The target, archaeal ribonuclease P protein component 1: MITPHNILRHELIGLKVEIVSSPNKSLVGIKGRVVDETRNMLFIETEKKVVKIPKALAVFLFHLDNCKVKVDGRLLIGRPEERLKKKIKPLYPY

The starting binder, a nanobody: QVQLQESGGGLVQAGGSLRLSCAASGSISSIIYMGWYRQAPGKQRELVAVIFDRDTIYADSVKGRFTISRDNAKNTVYLQMDSLRPEDTAVYYCNALTDDGDYKEYWGQGTQVTVSS

Modelled complex:
Amino acid sequence: MITPHNILRHELIGLKVEIVSSPNKSLVGIKGRVVDETRNMLFIETEKKVVKIPKALAVFLFHLDNCKVKVDGRLLIGRPEERLKKKIKPLYPY
Amino acid sequence: QVQLQESGGGLVQAGGSLRLSCAASGSISSIIYMGWYRQAPGKQRELVAVIFDRDTIYADSVKGRFTISRDNAKNTVYLQMDSLRPEDTAVYYCNALTDDGDYKEYWGQGTQVTVSS
């Protein structure tokens, strides 16, 4: 079960997400569902196409069952198995 | 700690080309990405291009005109700027993100690019 406390160590495929901040302004407002991820990239299926988003250059708002959680994408660098090995500060609902 | 040294800025006529360089030194093994931002007078600093291991990211305004590349042997990142326009005039800053237990950003001092019409 995905929660704000475990999302940084969880696989992200299938989650609803939107980009709420980025130094690349064209990314802000992109929303959809995560369909794939690599160490550095998140692939989001929008209404029109799949877009490749650099994790380190975006702040994401993930929609969980009962809450939303805002995540600095730098904290998502690495694949899920790599993130399991890191000490990660807990996140709180948005 | 990481130090970034930019070079290659200058004055160029519209339609011309410049190549910026950014050499990284210090604790370079922790670098996740390097890239370029720019800031025109009275504007906010904006991303231009970023290079990860195998991926490159460009702002929409420079796609097709600018190319970012990396020479790992020299720990140097380049920004090839072609088909320059007056709106590309700005101070260009090299940027790096590191993961040395904490995420940290580093910035160069900037190099001026001026594109005359």
């Amino acid at each position: 079960m995905i929660t704000p406390h475990n999302i940084l160590r969880h696989e992200l495929i299938g989650l609803k997400v939107e980009i709420v901040s980025s130094p690349n302004k064209s990314l802000v407002g992109i929303k959809g569902r995560v369909v794939d991820e690599t160490r550095n990239m998140l692939f989001i299926e929008t209404e029109k196409k799949v877009v490749k988003i650099p994790k380190a250059l975006a702040v994401f708002l993930f929609h969980l069952d009962n809450c939303k959680v805002k995540v600095d994408g730098r904290l998502l660098i690495g694949r899920p198995e790599e993130r399991l090995k890191k000490k990660i500060k807990p996140l709180y609902p948005y | 700690q990481v130090q970034l040294q930019e070079s290659g800025g200058g004055l160029v006529q519209a339609g011309g080309s410049l190549r910026l360089s950014c050499a990284a030194s210090g604790s370079i093994s922790s670098i996740i990405y390097m890239g370029w931002y720019r800031q025109a007078p009275g504007k906010q600093r904006e991303l231009v291009a970023v290079i990860f291991d195998r991926d490159t990211i460009y702002a929409d305004s420079v796609k097709g005109r600018f190319t970012i590349s990396r020479d790992n042997a020299k720990n140097t990142v380049y920004l090839q700027m072609d088909s320059l326009r007056p709106e590309d005039t700005a101070v260009y800053y090299c940027n790096a993100l590191t993961d040395d237990g904490d995420y940290k950003e580093y910035w160069g001092q900037g190099t001026q690019v001026t594109v005359s019409s």

The site joins a largely nonpolar target surface (Pro23, Met41, Pro54, Ala56, Leu57, Ile77) with the basic residues Arg39, Lys52, Arg74 and Lys86. The binder meets it with all three CDR loops and framework residues Tyr37 and Leu47. Numbering is sequential along each chain, not by an antibody scheme, and mutations always refer to the binder. Every structure and binding outcome here is computed, and none is measured.

The first candidate carries p.Val50Phe and p.Tyr103Gln. Val50 rests on target Leu57, while Tyr103 lies against target Arg74, Leu75 and Ile77 and hydrogen-bonds to the Arg74 backbone. The pair renders the binder far less sticky in prediction. No reliable pose emerges, so crowding at 50 and lost packing at 103 are only possible causes.

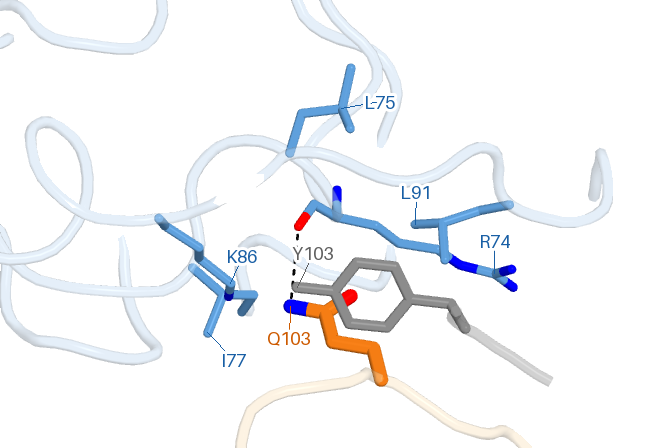
Binder p.Tyr103Gln near target Arg74, Leu75 and Ile77, with the old side chain gray, the new one orange and target residues blue. Each close-up shows one of several predicted models, with close polar atoms joined by dashes; the text follows the consensus of the predictions, so the two can differ.

Next, p.Ser30Gly and p.Ile57Phe are applied to the starting design. Ser30 has no steady contact, and Ile57 sits on target Met41 and Pro54. They make for a better predicted binder, which becomes the incumbent. Gly30 remains uninvolved, but Phe57 spans target Asn24, Leu27, Pro54 and Leu57. The ring's wider reach plausibly outweighs losses elsewhere, including the salt bridge from binder Asp99 to target Lys86.

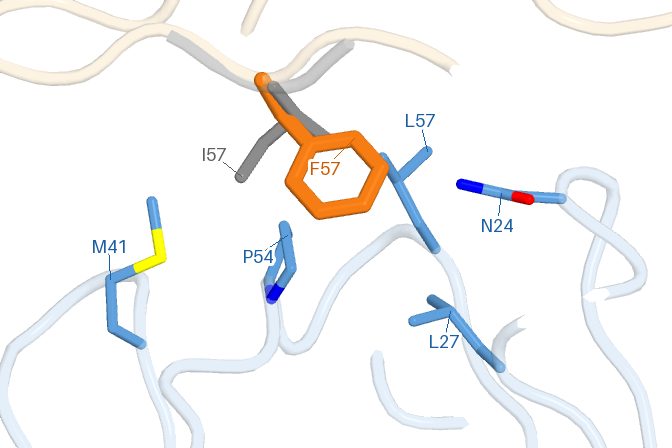
Binder p.Ile57Phe among target Asn24, Leu27, Met41, Pro54 and Leu57.

The third candidate combines p.Ile32Thr, p.Asp53Tyr, p.Asp55Met and p.Tyr103Arg. Ile32 and Asp53 only graze the target, Asp55 touches target Met41 and pairs with Lys52, and Tyr103 holds Arg74 and Ile77. This variant is predicted to bind far more weakly than the incumbent, and its placement is uncertain. Removing two acids and adding arginine probably suits a basic site poorly.

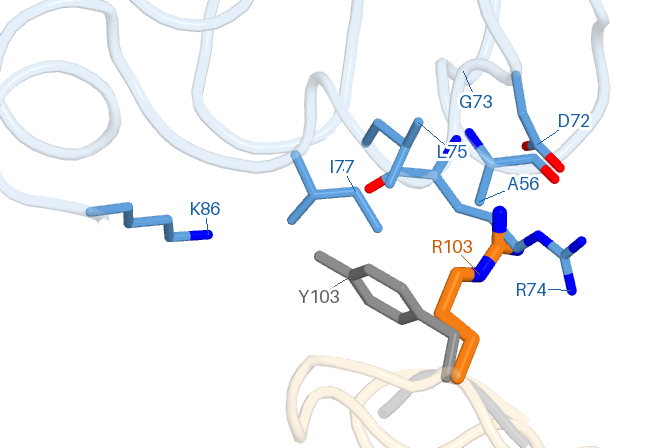
Binder p.Tyr103Arg, overlaid on the earlier pose, near target Arg74, Ile77 and Lys86.

Mutations p.Tyr33Asp and p.Phe57Ser replace two rings that both touch target Leu57, with Tyr33 also covering Ala56. With them introduced, predicted affinity falls steeply. No convincing complex forms, perhaps because small polar side chains leave this nonpolar patch uncovered.

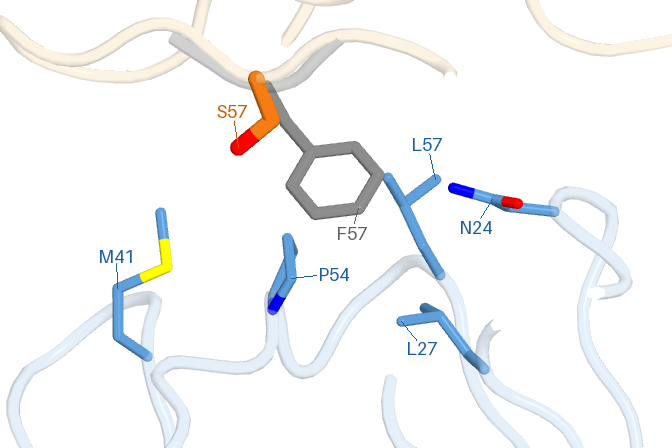
Binder p.Phe57Ser, overlaid on the earlier pose, near target Leu27, Pro54 and Leu57.

In p.Tyr58Gly with p.Tyr103Asp, the first tyrosine brushes target Asn24 and the second lies on Arg74 and Ile77. The modelled binder becomes far less sticky, with no dependable pose. Aspartate may be a poor neighbor for target Ile77 despite the nearby arginine, and glycine may loosen CDR2.

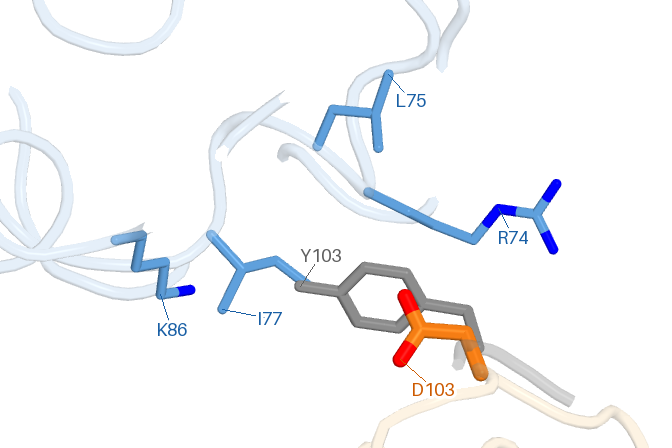
Binder p.Tyr103Asp, overlaid on the earlier pose, near target Arg74 and Ile77.

The sixth candidate has p.Ile32Val and p.Phe52Ile. Ile32 skims target Arg39, Asn40 and Ile77, and Phe52 covers Asn40, Met41 and Pro54. These make for a worse predicted binder. Val32 settles on target Ile77, Ile52 keeps the ring's partners, and binder Asp99 regains target Lys86. The contacts do not explain the decline, though a branched chain may fit less closely than a flat ring.

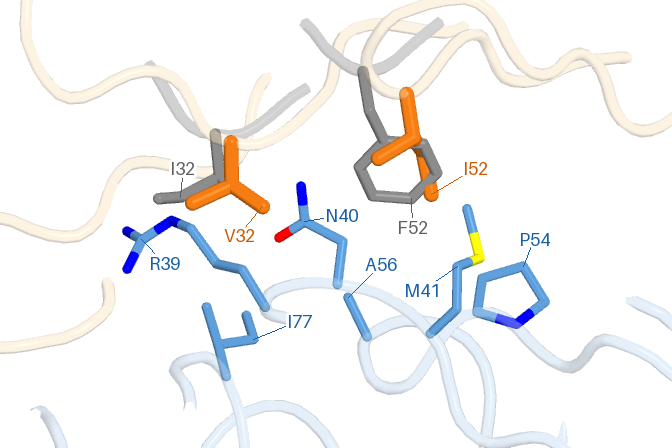
Binder p.Phe52Ile and p.Ile32Val with target Asn40, Met41, Pro54 and Ile77.

Another candidate joins p.Ile32Val to p.Phe52Arg, p.Ala59Phe and p.Tyr103Phe. Ile32 and Ala59 make glancing contacts, Phe52 lies over target Met41 and Pro54, and Tyr103 hydrogen-bonds to target Arg74. The variant is a far weaker predicted binder than the incumbent and cannot be placed confidently. A positive charge on the nonpolar patch is one suspect among several.

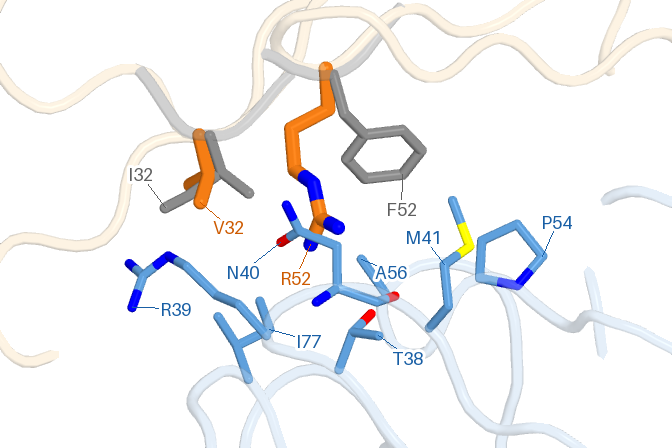
Binder p.Phe52Arg and p.Ile32Val, overlaid on the earlier pose, near target Asn40, Met41, Pro54 and Ile77.

Mutations p.Tyr33Phe, p.Phe52Trp, p.Tyr58Leu and p.Tyr103Asn alter four rings, which respectively meet target Ala56 and Leu57, the Met41 patch, the edge of Asn24, and Arg74 and Ile77. Computed affinity drops sharply. Without a trustworthy pose, excess bulk at 52 cannot be separated from lost packing at 103 or the other changes.

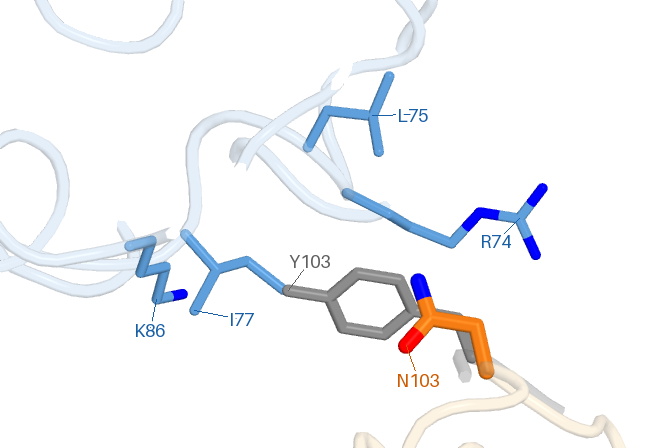
Binder p.Tyr103Asn, overlaid on the earlier pose, near target Arg74 and Ile77.

The ninth candidate pairs p.Asp55Gly with p.Leu97Gln. Asp55 forms the salt bridge to target Lys52, and Leu97 leans on target Arg74. Together they leave the binder far less sticky in prediction, with no settled pose. Giving up both a charge pair and a nonpolar support is the likely cost.

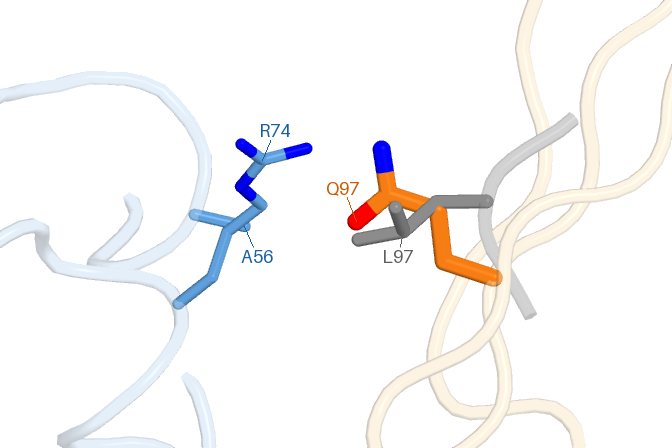
Binder p.Leu97Gln near target Ala56 and Arg74.

Next come p.Ile32Val and p.Asp99Glu. In the incumbent, Ile32 only skims the target and Asp99 has no steady partner. The pair makes for a better predicted binder and becomes the new incumbent. Val32 rests on target Ile77 and Glu99 forms a salt bridge with target Arg39, although binder Tyr103 loses its hydrogen bond. Glutamate's extra methylene probably brings the charge within reach, but neither mutation is tested alone.

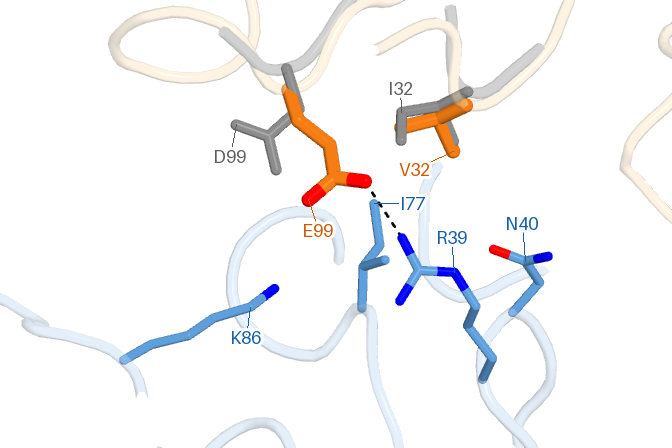
Binder p.Ile32Val and p.Asp99Glu with target Arg39, Ile77 and Lys86.

The eleventh candidate carries p.Phe52His, p.Phe57Tyr, p.Ala59Tyr and p.Tyr103Glu. Both phenylalanines meet target Pro54, Ala59 brushes Asn24, and Tyr103 lies on Arg74 and Ile77. This variant is expected to bind far more weakly than the incumbent, and no credible pose appears. More polar groups may be costly to bury against these surfaces.

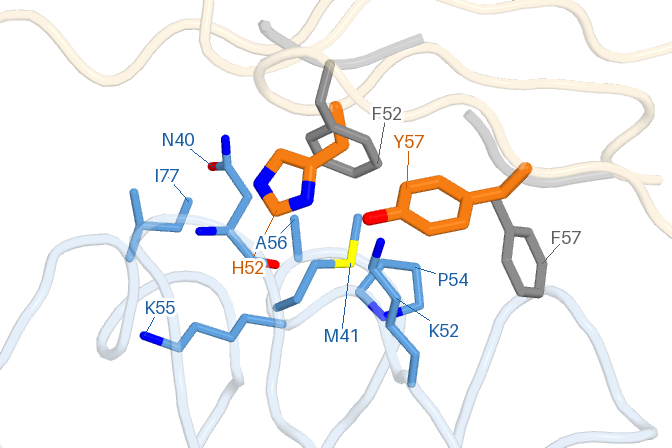
Binder p.Phe57Tyr and p.Phe52His, overlaid on the earlier pose, near target Asn40, Met41 and Pro54.

Mutations p.Phe52Val and p.Glu105Asp change the ring over target Asn40, Met41 and Pro54 and an acid in faint contact with Arg74. Predicted affinity falls. Val52 keeps the same partners, Asp105 pairs with target Arg74, and binder Asp53 hydrogen-bonds to target Asn40. However, binder Phe57 shifts toward target Met41 and off Asn24, Leu27 and Leu57. As with isoleucine, a smaller residue at 52 may fill the space less well.

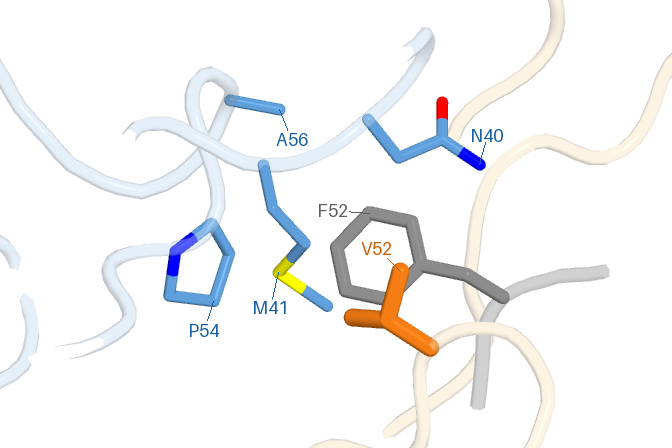
Binder p.Phe52Val with target Asn40, Met41, Pro54 and Ala56.

A further candidate combines p.Phe52Met, p.Asp55Tyr, p.Phe57Trp and p.Tyr58Ser, all in CDR2. The phenylalanines flank target Pro54, Asp55 pairs with Lys52, and Tyr58 grazes Asn24. These render the modelled binder far less sticky, without a reliable pose. The salt bridge is no longer possible, and the new shapes may also fit badly.

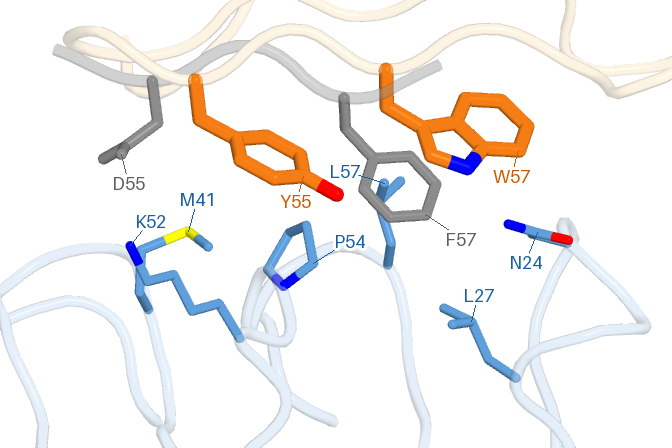
Binder p.Phe57Trp and p.Asp55Tyr near target Met41, Lys52, Pro54 and Leu57.

The fourteenth candidate has p.Ile31Leu, p.Thr98Ile, p.Tyr103Val and p.Glu105Asp. Ile31 and Thr98 lack steady contacts, Tyr103 lies on target Arg74 and Ile77, and Glu105 hardly reaches Arg74. The set makes for a better predicted binder and takes over as incumbent. Val103 stays against target Arg74, Asp105 forms a salt bridge with it, and the backbones of binder Gly30 and Leu31 hydrogen-bond to target Arg39. Ile98 makes no steady contact. Binder Phe57 trades target Asn24 and Leu27 for Met41, and binder Tyr37 leaves target Pro23. Better engagement of both arginines may explain the gain, and a ring at 103 is evidently dispensable in this setting.

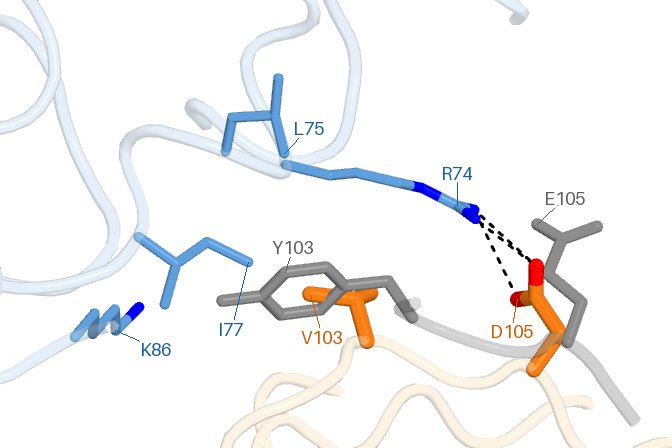
Binder p.Tyr103Val and p.Glu105Asp with target Arg74, Leu75 and Ile77.

Then come p.Tyr58Trp and p.Glu99Gly. The Tyr58 backbone now hydrogen-bonds to target Asn24, while Glu99 bridges Arg39 and Lys86 and touches Ile77. The variant is a weaker predicted binder than the incumbent. Trp58 only brushes target Asn24, and Gly99 offers Arg39 a backbone hydrogen bond. Binder Asp100 picks up target Arg39 and binder Gly101 bonds to the Ile77 backbone, but these apparently do not replace the lost contacts.

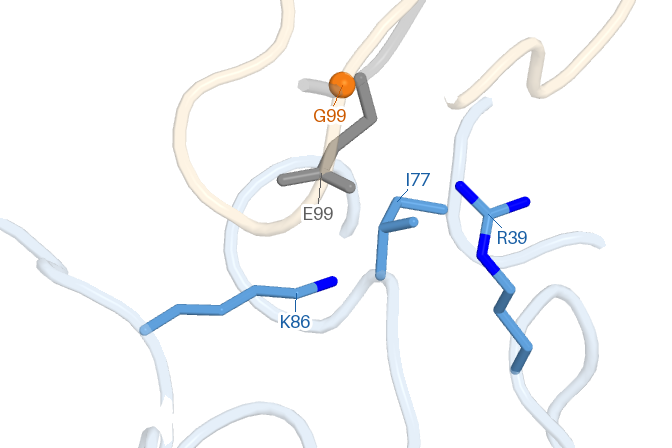
Binder p.Glu99Gly with target Arg39, Ile77 and Lys86.

The sixteenth candidate pairs p.Tyr33Asn with p.Phe57Leu. Tyr33 covers target Ala56 and Leu57, and Phe57 rests on Met41 and Pro54. With these introduced, computed affinity declines. Asn33 scarcely reaches target Ala56, while the new leucine contacts target Asn24, Pro54 and Leu57. Binder Val50 and Phe52 also gain contact with target Leu57, yet probably cannot make up for the two missing rings.

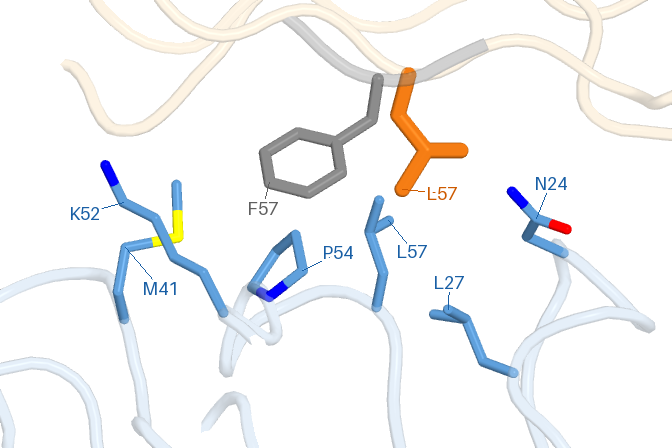
Binder p.Phe57Leu among target Asn24, Met41, Pro54 and Leu57.

The best design overall is the fourteenth candidate: QVQLQESGGGLVQAGGSLRLSCAASGSISGLVYMGWYRQAPGKQRELVAVIFDRDTFYADSVKGRFTISRDNAKNTVYLQMDSLRPEDTAVYYCNALIEDGDVKDYWGQGTQVTVSS

It carries p.Ser30Gly, p.Ile31Leu, p.Ile32Val, p.Ile57Phe, p.Thr98Ile, p.Asp99Glu, p.Tyr103Val and p.Glu105Asp. It is predicted to bind far better than the starting design, with moderate confidence in the modelled interface.

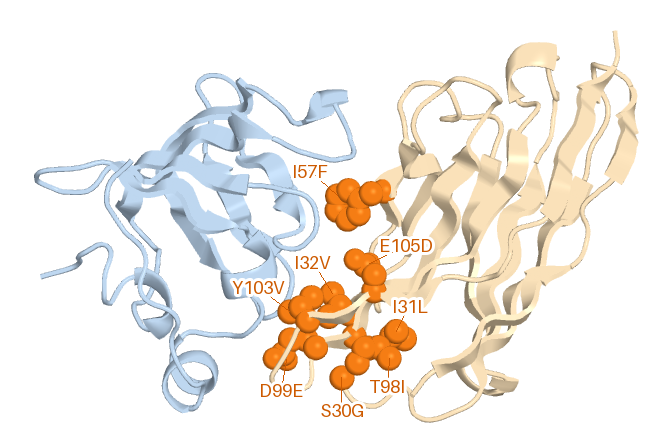
The final complex, target pale blue and binder pale orange, with side chains that differ from the start as orange spheres.

For this target, the predictions favor a nonpolar center bordered by acids, although mutations always come in groups and individual credit is inferred. Binder Phe52 and Phe57 cover target Met41 and Pro54, Tyr33 covers Ala56 and Leu57, Leu47 meets Pro23 and Leu57, and Val32 meets Ile77. Around them, binder Asp55 pairs with target Lys52, Glu99 with Arg39 and Lys86, and Asp105 with Arg74. A compact valine serves at binder 103 alongside Asp105, and the binder backbone supplies hydrogen bonds at 30, 31 and 58. The predictions argue against replacing the phenylalanines at 52 and 57, putting small polar residues at 33, removing the acids at 55 and 99, or placing a charged or amide side chain at 103.